# Fitting a Minibinder to an RNA Polymerase Sigma Factor

The surface this binder covers is mostly helical, with charged arginines and glutamates set among leucines and phenylalanines. It belongs to an RNA polymerase sigma factor from Pseudomonadota.

Target sequence: MQEESTDEALMLAYGAGDVGAFQTLYARHRGPLFRHLTRQLRDAALAEEFFQDTWQRVITARERYRPEAKFATWLYQIAHNRVADHWRAKQHRPDAPGDATELAERLPDPDSPERSLSAFEERRRLQLALEELPEDQREVVLLRLEQELSLEEIGEITGVGRETVKSRLRYAMDKLRARLRP

The starting 64-residue minibinder: MEKIFKERIGEDFSDLSEEDQKILREAFPELKKKAKSEKEFKIMLSYFYYLYIEGYRILKKYLN

Structure prediction before any mutation:
């Protein structure tokens, strides 16, 4: 019986030709990574594209990979950089006013049994509250809460110091709690 | 619907809470109706699941 392989061990095995190791690594991270990109981009088609771009970079780097940081830190650095490049390019040409994704606007409303309506309404309020955060605060709170990364790891991903990460997290948490109070 | 959910999300539908299953069962036909292709439907399903089911469950623990 063996301990569960670490992400870093799986990535090293992949670089040595073990395709099964990559399948395990991908299965661990595909859901959380897609969720993160979906939250950041508010555009499901872009999230799918950047998801694929991120994994392509992992695949391309497989033979030169060295475990100097946690795999998750490296993975989310790649995703961060792709998203940052997108926003930088987008500043030359603003997108549609209102910023809600077309896809999210087409999502169904639940039918009106009071319990079902109330449960979905709370979920929608949370999503809207996240969308109202400044991009840098949204990224930090999601990396901290959904990916459970440390403040230091988030600093490495985002390229800012620990105190800035802590400040962004505090502002994001305060705003989210204020928005979700009845 | 459970086959498509397993294929796209990678989790068993039956492992979800009763509330989450109900929300997804109610959303599934609307997503299928609004999607313009099978590819778009799968993307919309992922979007709905990760934002309103999984993401909400994780974040609610910290926000009461």
């Amino acid at each position: 019986m063996q301990e569960e392989s670490t992400d870093e061990a799986l990535m090293l095995a992949y670089g040595a030709g073990d395709v099964g190791a990559f399948q395990t690594l991908y299965a661990r991270h595909r859901g959380p990574l897609f969720r993160h990109l979906t939250r950041q981009l508010r555009d499901a088609a872009l999230a799918e594209e950047f998801f694929q771009d991120t994994w392509q970079r992992v695949i391309t780097a497989r033979e030169r990979y060295r475990p100097e940081a946690k795999f998750a830190t490296w993975l989310y650095q790649i995703a961060h950089n792709r998203v940052a490049d997108h926003w930088r390019a987008k500043q030359h040409r603003p997108d549609a006013p209102g910023d809600a994704t077309e896809l999210a606007e087409r999502l169904p409303d639940p039918d009106s049994p009071e319990r079902s309506l109330s449960a979905f309404e709370e979920r929608r309020r949370l999503q809207l509250a996240l969308e109202e955060l400044p991009e840098d605060q949204r990224e930090v709170v999601l990396l901290r809460l959904e990916q459970e990364l440390s403040l230091e790891e988030i600093g490495e991903i985002t390229g800012v110091g620990r105190e800035t990460v802590k400040s962004r997290l505090r502002y994001a948490m305060d705003k989210l709690r204020a928005r979700l109070r009845p | 619907m459970e086959k498509i959910f397993k294929e796209r999300i990678g989790e068993d539908f039956s492992d979800l809470s009763e509330e989450d299953q109900k929300i997804l069962r109610e959303a599934f036909p609307e997503l299928k109706k609004k999607a313009k292709s099978e590819k778009e439907f799968k993307i919309m399903l992922s979007y709905f699941y990760y934002l309103y089911i999984e993401g909400y469950r994780i974040l609610k623990k910290y926000l009461n």

Every structure and change in binding described here is a computer prediction, not a laboratory observation. Each design is built from, and compared with, the best one so far, called the template.

## 1. What does M44L do in the binder's third helix?

M44L brings a predicted gain. Binder Met44 rests against target Leu103, whereas the shorter, branched leucine only grazes target Ala44. The binder's second helix also loses packing against target Arg106 and Pro108, so the contacts do not explain the improvement. This design becomes the template.

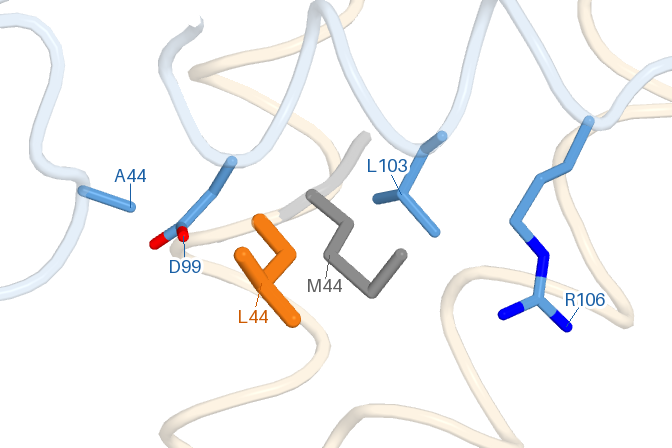
M44L near target Ala44, Asp99, Leu103 and Arg106, with the old side chain in gray, the new one in orange and target residues in blue. Each close-up shows one of several predicted models, with close polar atoms joined by dashes; the text follows the consensus of the predictions, so the two can differ.

## 2. How does the larger ring of Y56W fare?

Y56W ranks about the same, and the template stays. Binder Tyr56 lies against target Glu122, Arg123 and Leu126 and hydrogen-bonds to the glutamate. Tryptophan keeps the packing without that bond, suggesting that the ring matters more than the hydroxyl.

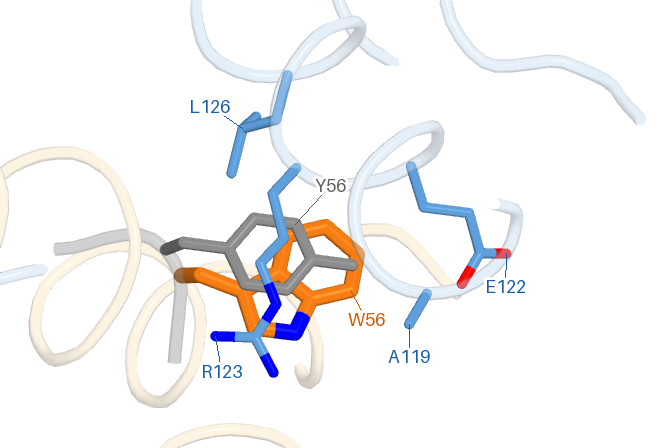
Y56W beside target Ala119, Glu122, Arg123 and Leu126.

## 3. What happens with Y56W+L59N?

Y56W+L59N produces a large predicted loss and is dropped. In the template, binder Leu59 nestles among target Leu126, Leu142, Leu145 and Glu146; the new design cannot be placed reliably. Since Y56W alone is neutral, the likely cause is putting polar asparagine into a mostly greasy patch.

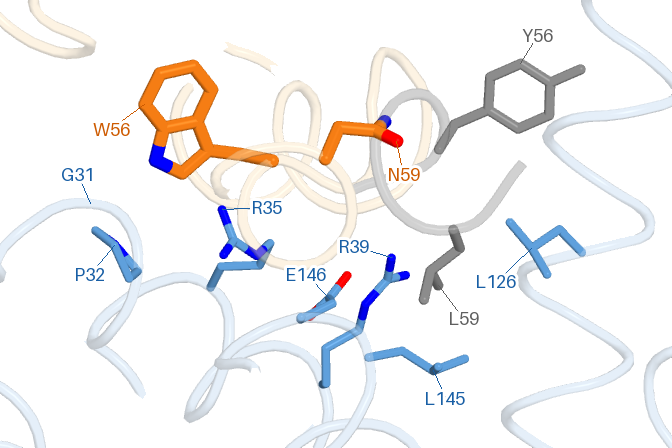
Y56W+L59N overlaid on the template's pose, with target residues including Leu126, Leu145 and Glu146.

## 4. What comes of replacing two tyrosines with Y50L+Y62F?

With Y50L+Y62F, the modelled interaction gets much weaker, and neither edit is kept. Binder Tyr50 covers target Gly31, Phe34 and Arg35, while binder Tyr62 touches target Leu145 and bonds through its backbone to target Arg177. No dependable arrangement emerges after the edits. Leucine may be a poor substitute for the broad ring, but the two effects cannot be separated.

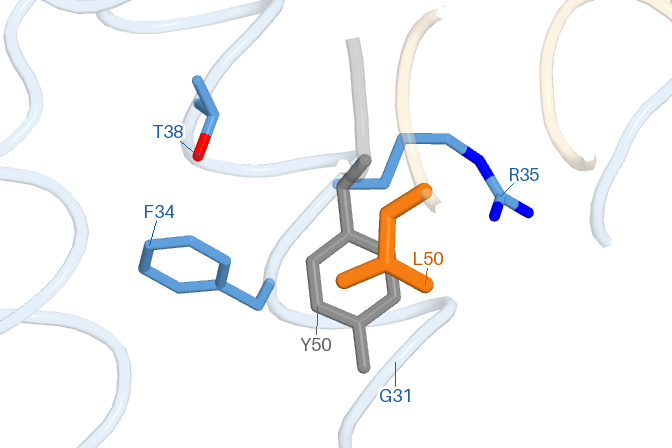
Y50L with target Gly31, Phe34, Arg35 and Thr38.

## 5. Where does Y52I+Y56W rank?

Y52I+Y56W ranks far lower, leaving the template in place. Binder Tyr52 spans target Ala100, Ala104, Arg123 and Gln127 and hydrogen-bonds to target Thr101. Isoleucine retains a backbone bond to target Arg123 but packs only against that residue and target Phe120. Binder Trp56 sits as it does in design 2, which points to the loss of Tyr52's long, polar-tipped ring as the probable cause.

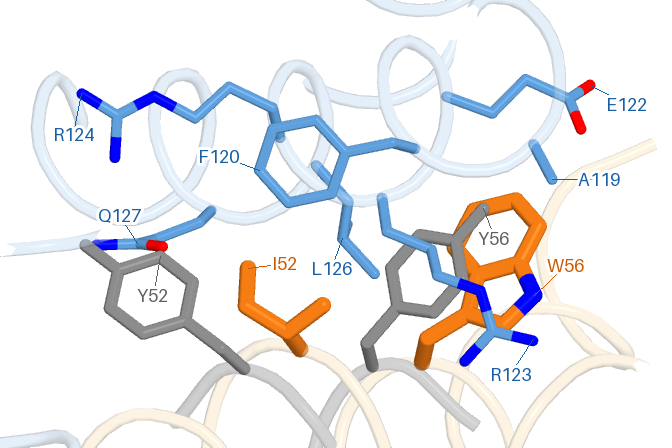
Y52I+Y56W among target residues including Phe120, Glu122, Arg123 and Gln127.

## 6. Does removing a hydroxyl with Y56F matter?

Y56F leaves predicted binding essentially unchanged and is not adopted. Phenylalanine gives up the hydrogen bond to target Glu122 while still covering target Glu122, Arg123 and Leu126. As with tryptophan, aromatic packing appears to be enough.

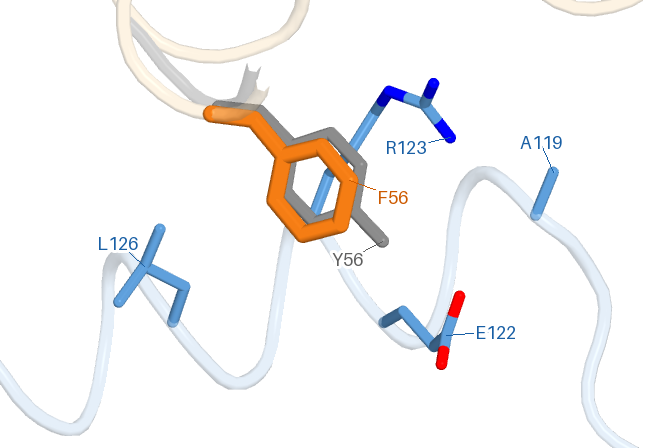
Y56F next to target Ala119, Glu122, Arg123 and Leu126.

## 7. How do the polar side chains of I9T+I43Q behave?

I9T+I43Q is predicted to destabilize the complex, so both isoleucines stay. Binder Ile9 makes a backbone hydrogen bond to target Arg30, while threonine holds no lasting contact. Binder Gln43 trades isoleucine's packing against target Ala44 and Glu48 for a hydrogen bond to that glutamate. The new bond may not repay what is lost, though either edit could be responsible.

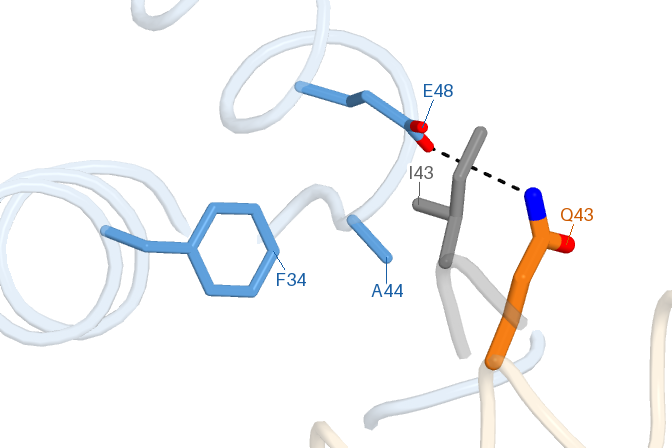
I43Q with target Phe34, Ala44 and Glu48.

## 8. What is the effect of Y56L?

Y56L is far inferior by the score and is set aside. Binder Tyr56 has a defined seat on target Glu122, Arg123 and Leu126, but the leucine design finds no trustworthy placement. With tyrosine, tryptophan and phenylalanine ranking alike, this position seems to need a broad aromatic face beyond simple hydrophobicity.

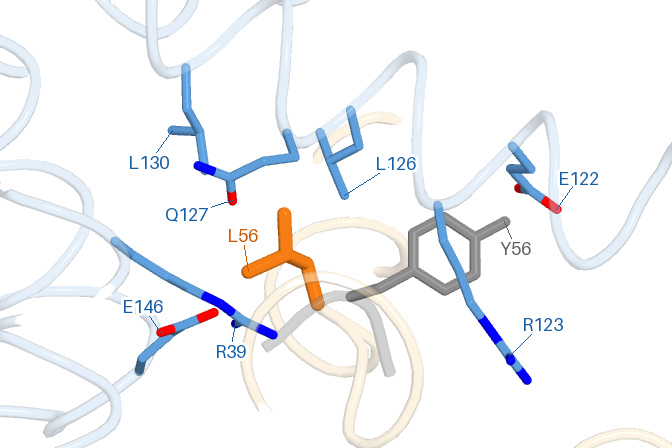
Y56L with target residues including Glu122, Arg123, Leu126 and Gln127.

## 9. How does Y62Q play out near the binder's tip?

Y62Q gives a predicted loss, and the template holds. Like the tyrosine, binder Gln62 touches target Leu145, and it adds a hydrogen bond to that residue's backbone. The backbone bond to target Arg177 passes from binder position 62 to Leu63. These contacts offer no clear reason for the loss.

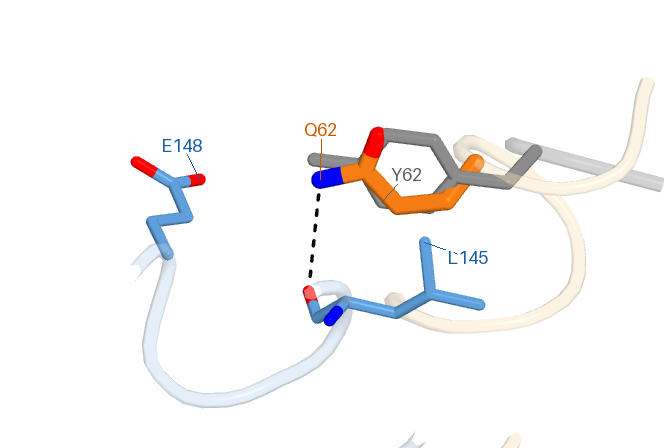
Y62Q beside target Leu145 and Glu148.

## 10. What does E54D+Y62K change?

The modelled interaction gets stronger with E54D+Y62K, and both edits join M44L in the template. Binder Asp54 keeps the glutamate's salt bridge to target Arg35. Binder Lys62 still leans on target Leu145 and adds a salt bridge to target Glu148, though the backbone bond to target Arg177 goes.

Lysine suits such a spot, with a hydrocarbon stem for the leucine and a positive tip for the acid. That could explain why it differs from glutamine, but no design isolates it from E54D.

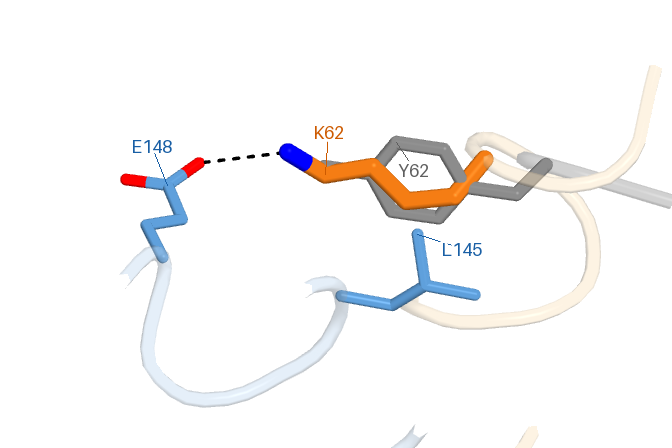
Y62K beside target Leu145 and Glu148.

## 11. How does E19G+I58F compare?

E19G+I58F ranks lower and is discarded. Binder Glu19 touches target Ala119 and forms a salt bridge with target Arg123, neither of which glycine maintains. Binder Ile58 sits against target Glu146, whereas phenylalanine merely brushes target Arg35, Leu145 and Glu146. Both positions lose firm contacts, so either may contribute.

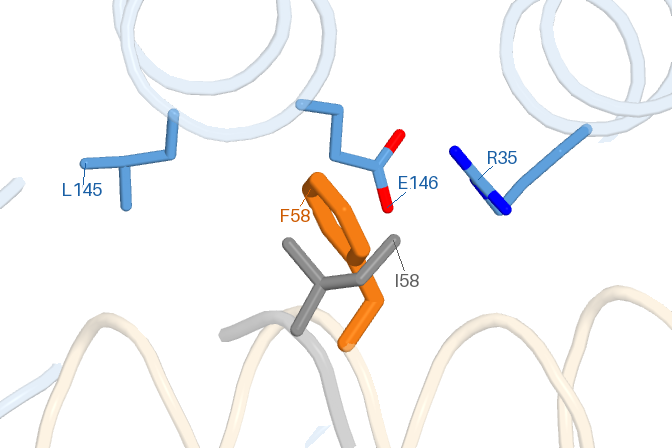
I58F near target Arg35, Leu145 and Glu146.

## 12. What follows from D20L+K60R?

D20L+K60R is predicted to destabilize the complex severely, so the template is unchanged. Binder Asp20 pairs with the charge of target Arg123, which leucine hardly reaches. Binder Arg60 preserves the lysine's salt bridge to target Glu122 and adds packing there. The missing aspartate is the more plausible cause, although the edits are not tested apart and binder Tyr47 also loses its hold on target Asp99.

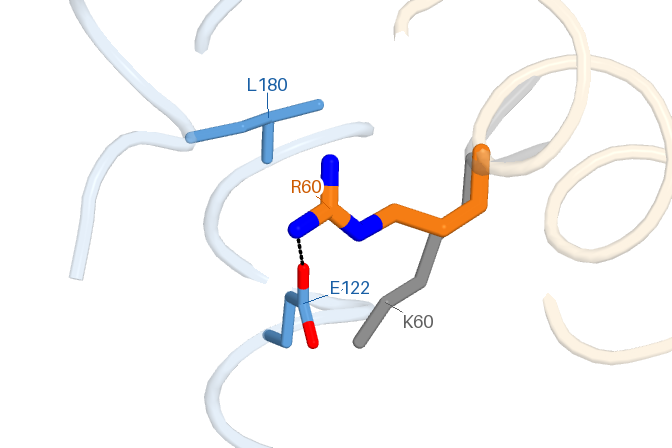
K60R with target Glu122 and Leu180.

## 13. How does the third helix respond to I58L+L59P?

A large predicted loss follows I58L+L59P, and the pair is rejected. Binder Ile58 and Leu59 normally cover target Glu146 and the neighbouring leucines. Neither replacement keeps a stable contact, and the binder adopts a different pose. Proline lacks the backbone hydrogen a helix uses for bonding, so it may distort the helix as well as removing leucine's packing.

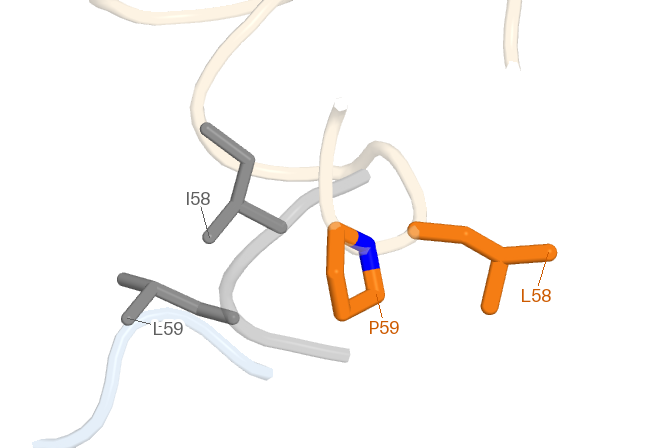
I58L+L59P, with the template binder overlaid on this design's pose.

## 14. Does shortening an acid with E26D make a difference?

E26D is about level by the score and is not carried forward. Binder Glu26 only skims target Pro108, Pro110 and Ser116, and aspartate makes no persistent contact. There is probably little to lose at this fringe of the interface.

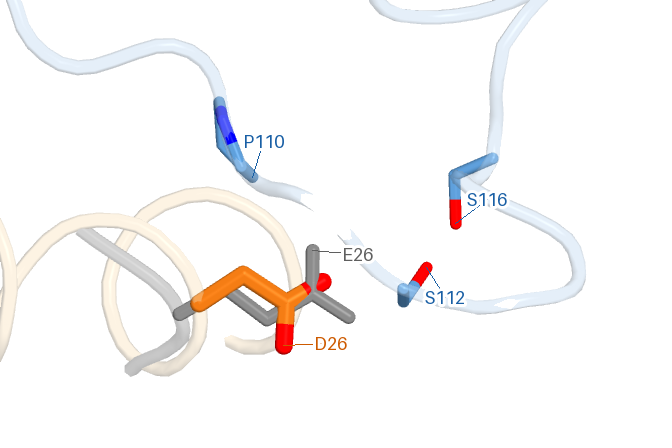
E26D near target Pro110, Ser112 and Ser116.

## 15. What is the result of L51R+R57N?

L51R+R57N is predicted to stabilize the complex and becomes the template. Binder Leu51 sits in fairly polar surroundings, against target Thr38, Arg39, Ala100 and Gln127. Arginine keeps the packing on target Thr38 and Gln127, hydrogen-bonds to the backbones of target Thr38 and Leu41, and forms a salt bridge with target Glu131. Its own backbone bonds to target Arg39.

Binder Arg57 has no consistent partner on the target, and asparagine just grazes target Arg123. The contacts make Arg51 the likelier contributor, but the gain belongs to the pair.

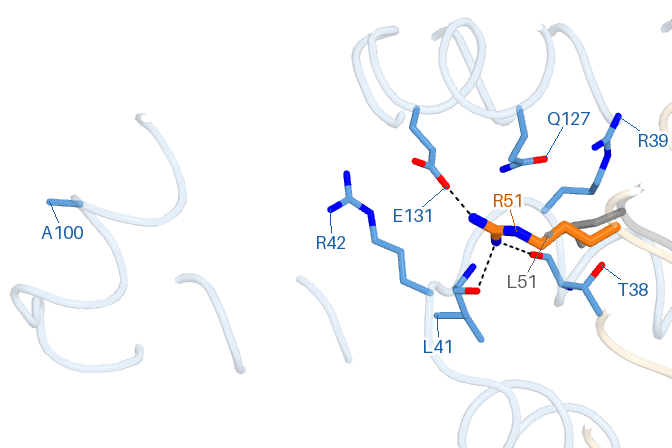
L51R among target residues including Thr38, Arg39, Leu41, Gln127 and Glu131.

## What does this target want from a binder?

The best design overall is design 15, carrying M44L+L51R+E54D+R57N+Y62K. It ranks far higher than the starting binder, and its interface is predicted with confidence.

Its sequence: MEKIFKERIGEDFSDLSEEDQKILREAFPELKKKAKSEKEFKILLSYFYYRYIDGYNILKKKLN

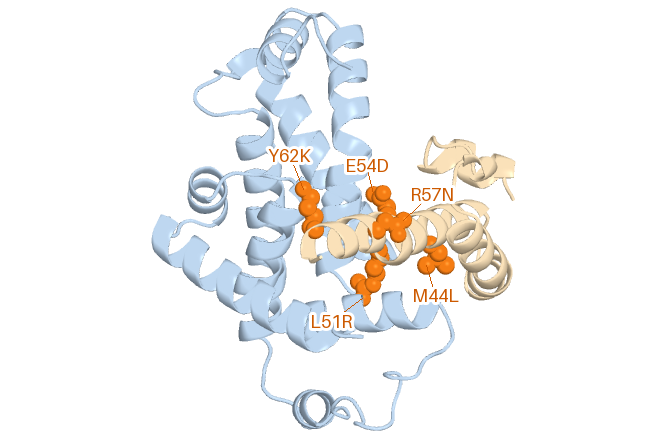
The final complex, with the target in pale blue, the binder in pale orange and side chains that differ from the start as orange spheres.

The predictions favor an interface carried by the binder's third helix, with aromatic and greasy anchors. Binder position 56 calls for an aromatic ring over target Glu122, Arg123 and Leu126, with tyrosine, phenylalanine and tryptophan about equal. Binder Tyr52 is preferred against target Arg123 and Gln127, and binder Leu59 among the target's leucines. Binder Tyr50 and Ile43 also look worth keeping, on the weaker evidence of paired edits. Leucine outranks methionine at binder position 44 for no evident reason.

Around those anchors, the higher-ranking designs match the target's charges. Binder Glu19 and Asp20 meet target Arg123, and binder Asp54 meets target Arg35. Binder Arg51, Lys60 and Lys62 pair with target Glu131, Glu122 and Glu148, respectively. These preferences also rest on paired edits.

The predictions argue against losing the ring at binder position 52 or 56, placing asparagine or proline at 59, using glutamine at 62, or stripping away the acids that face target Arg123.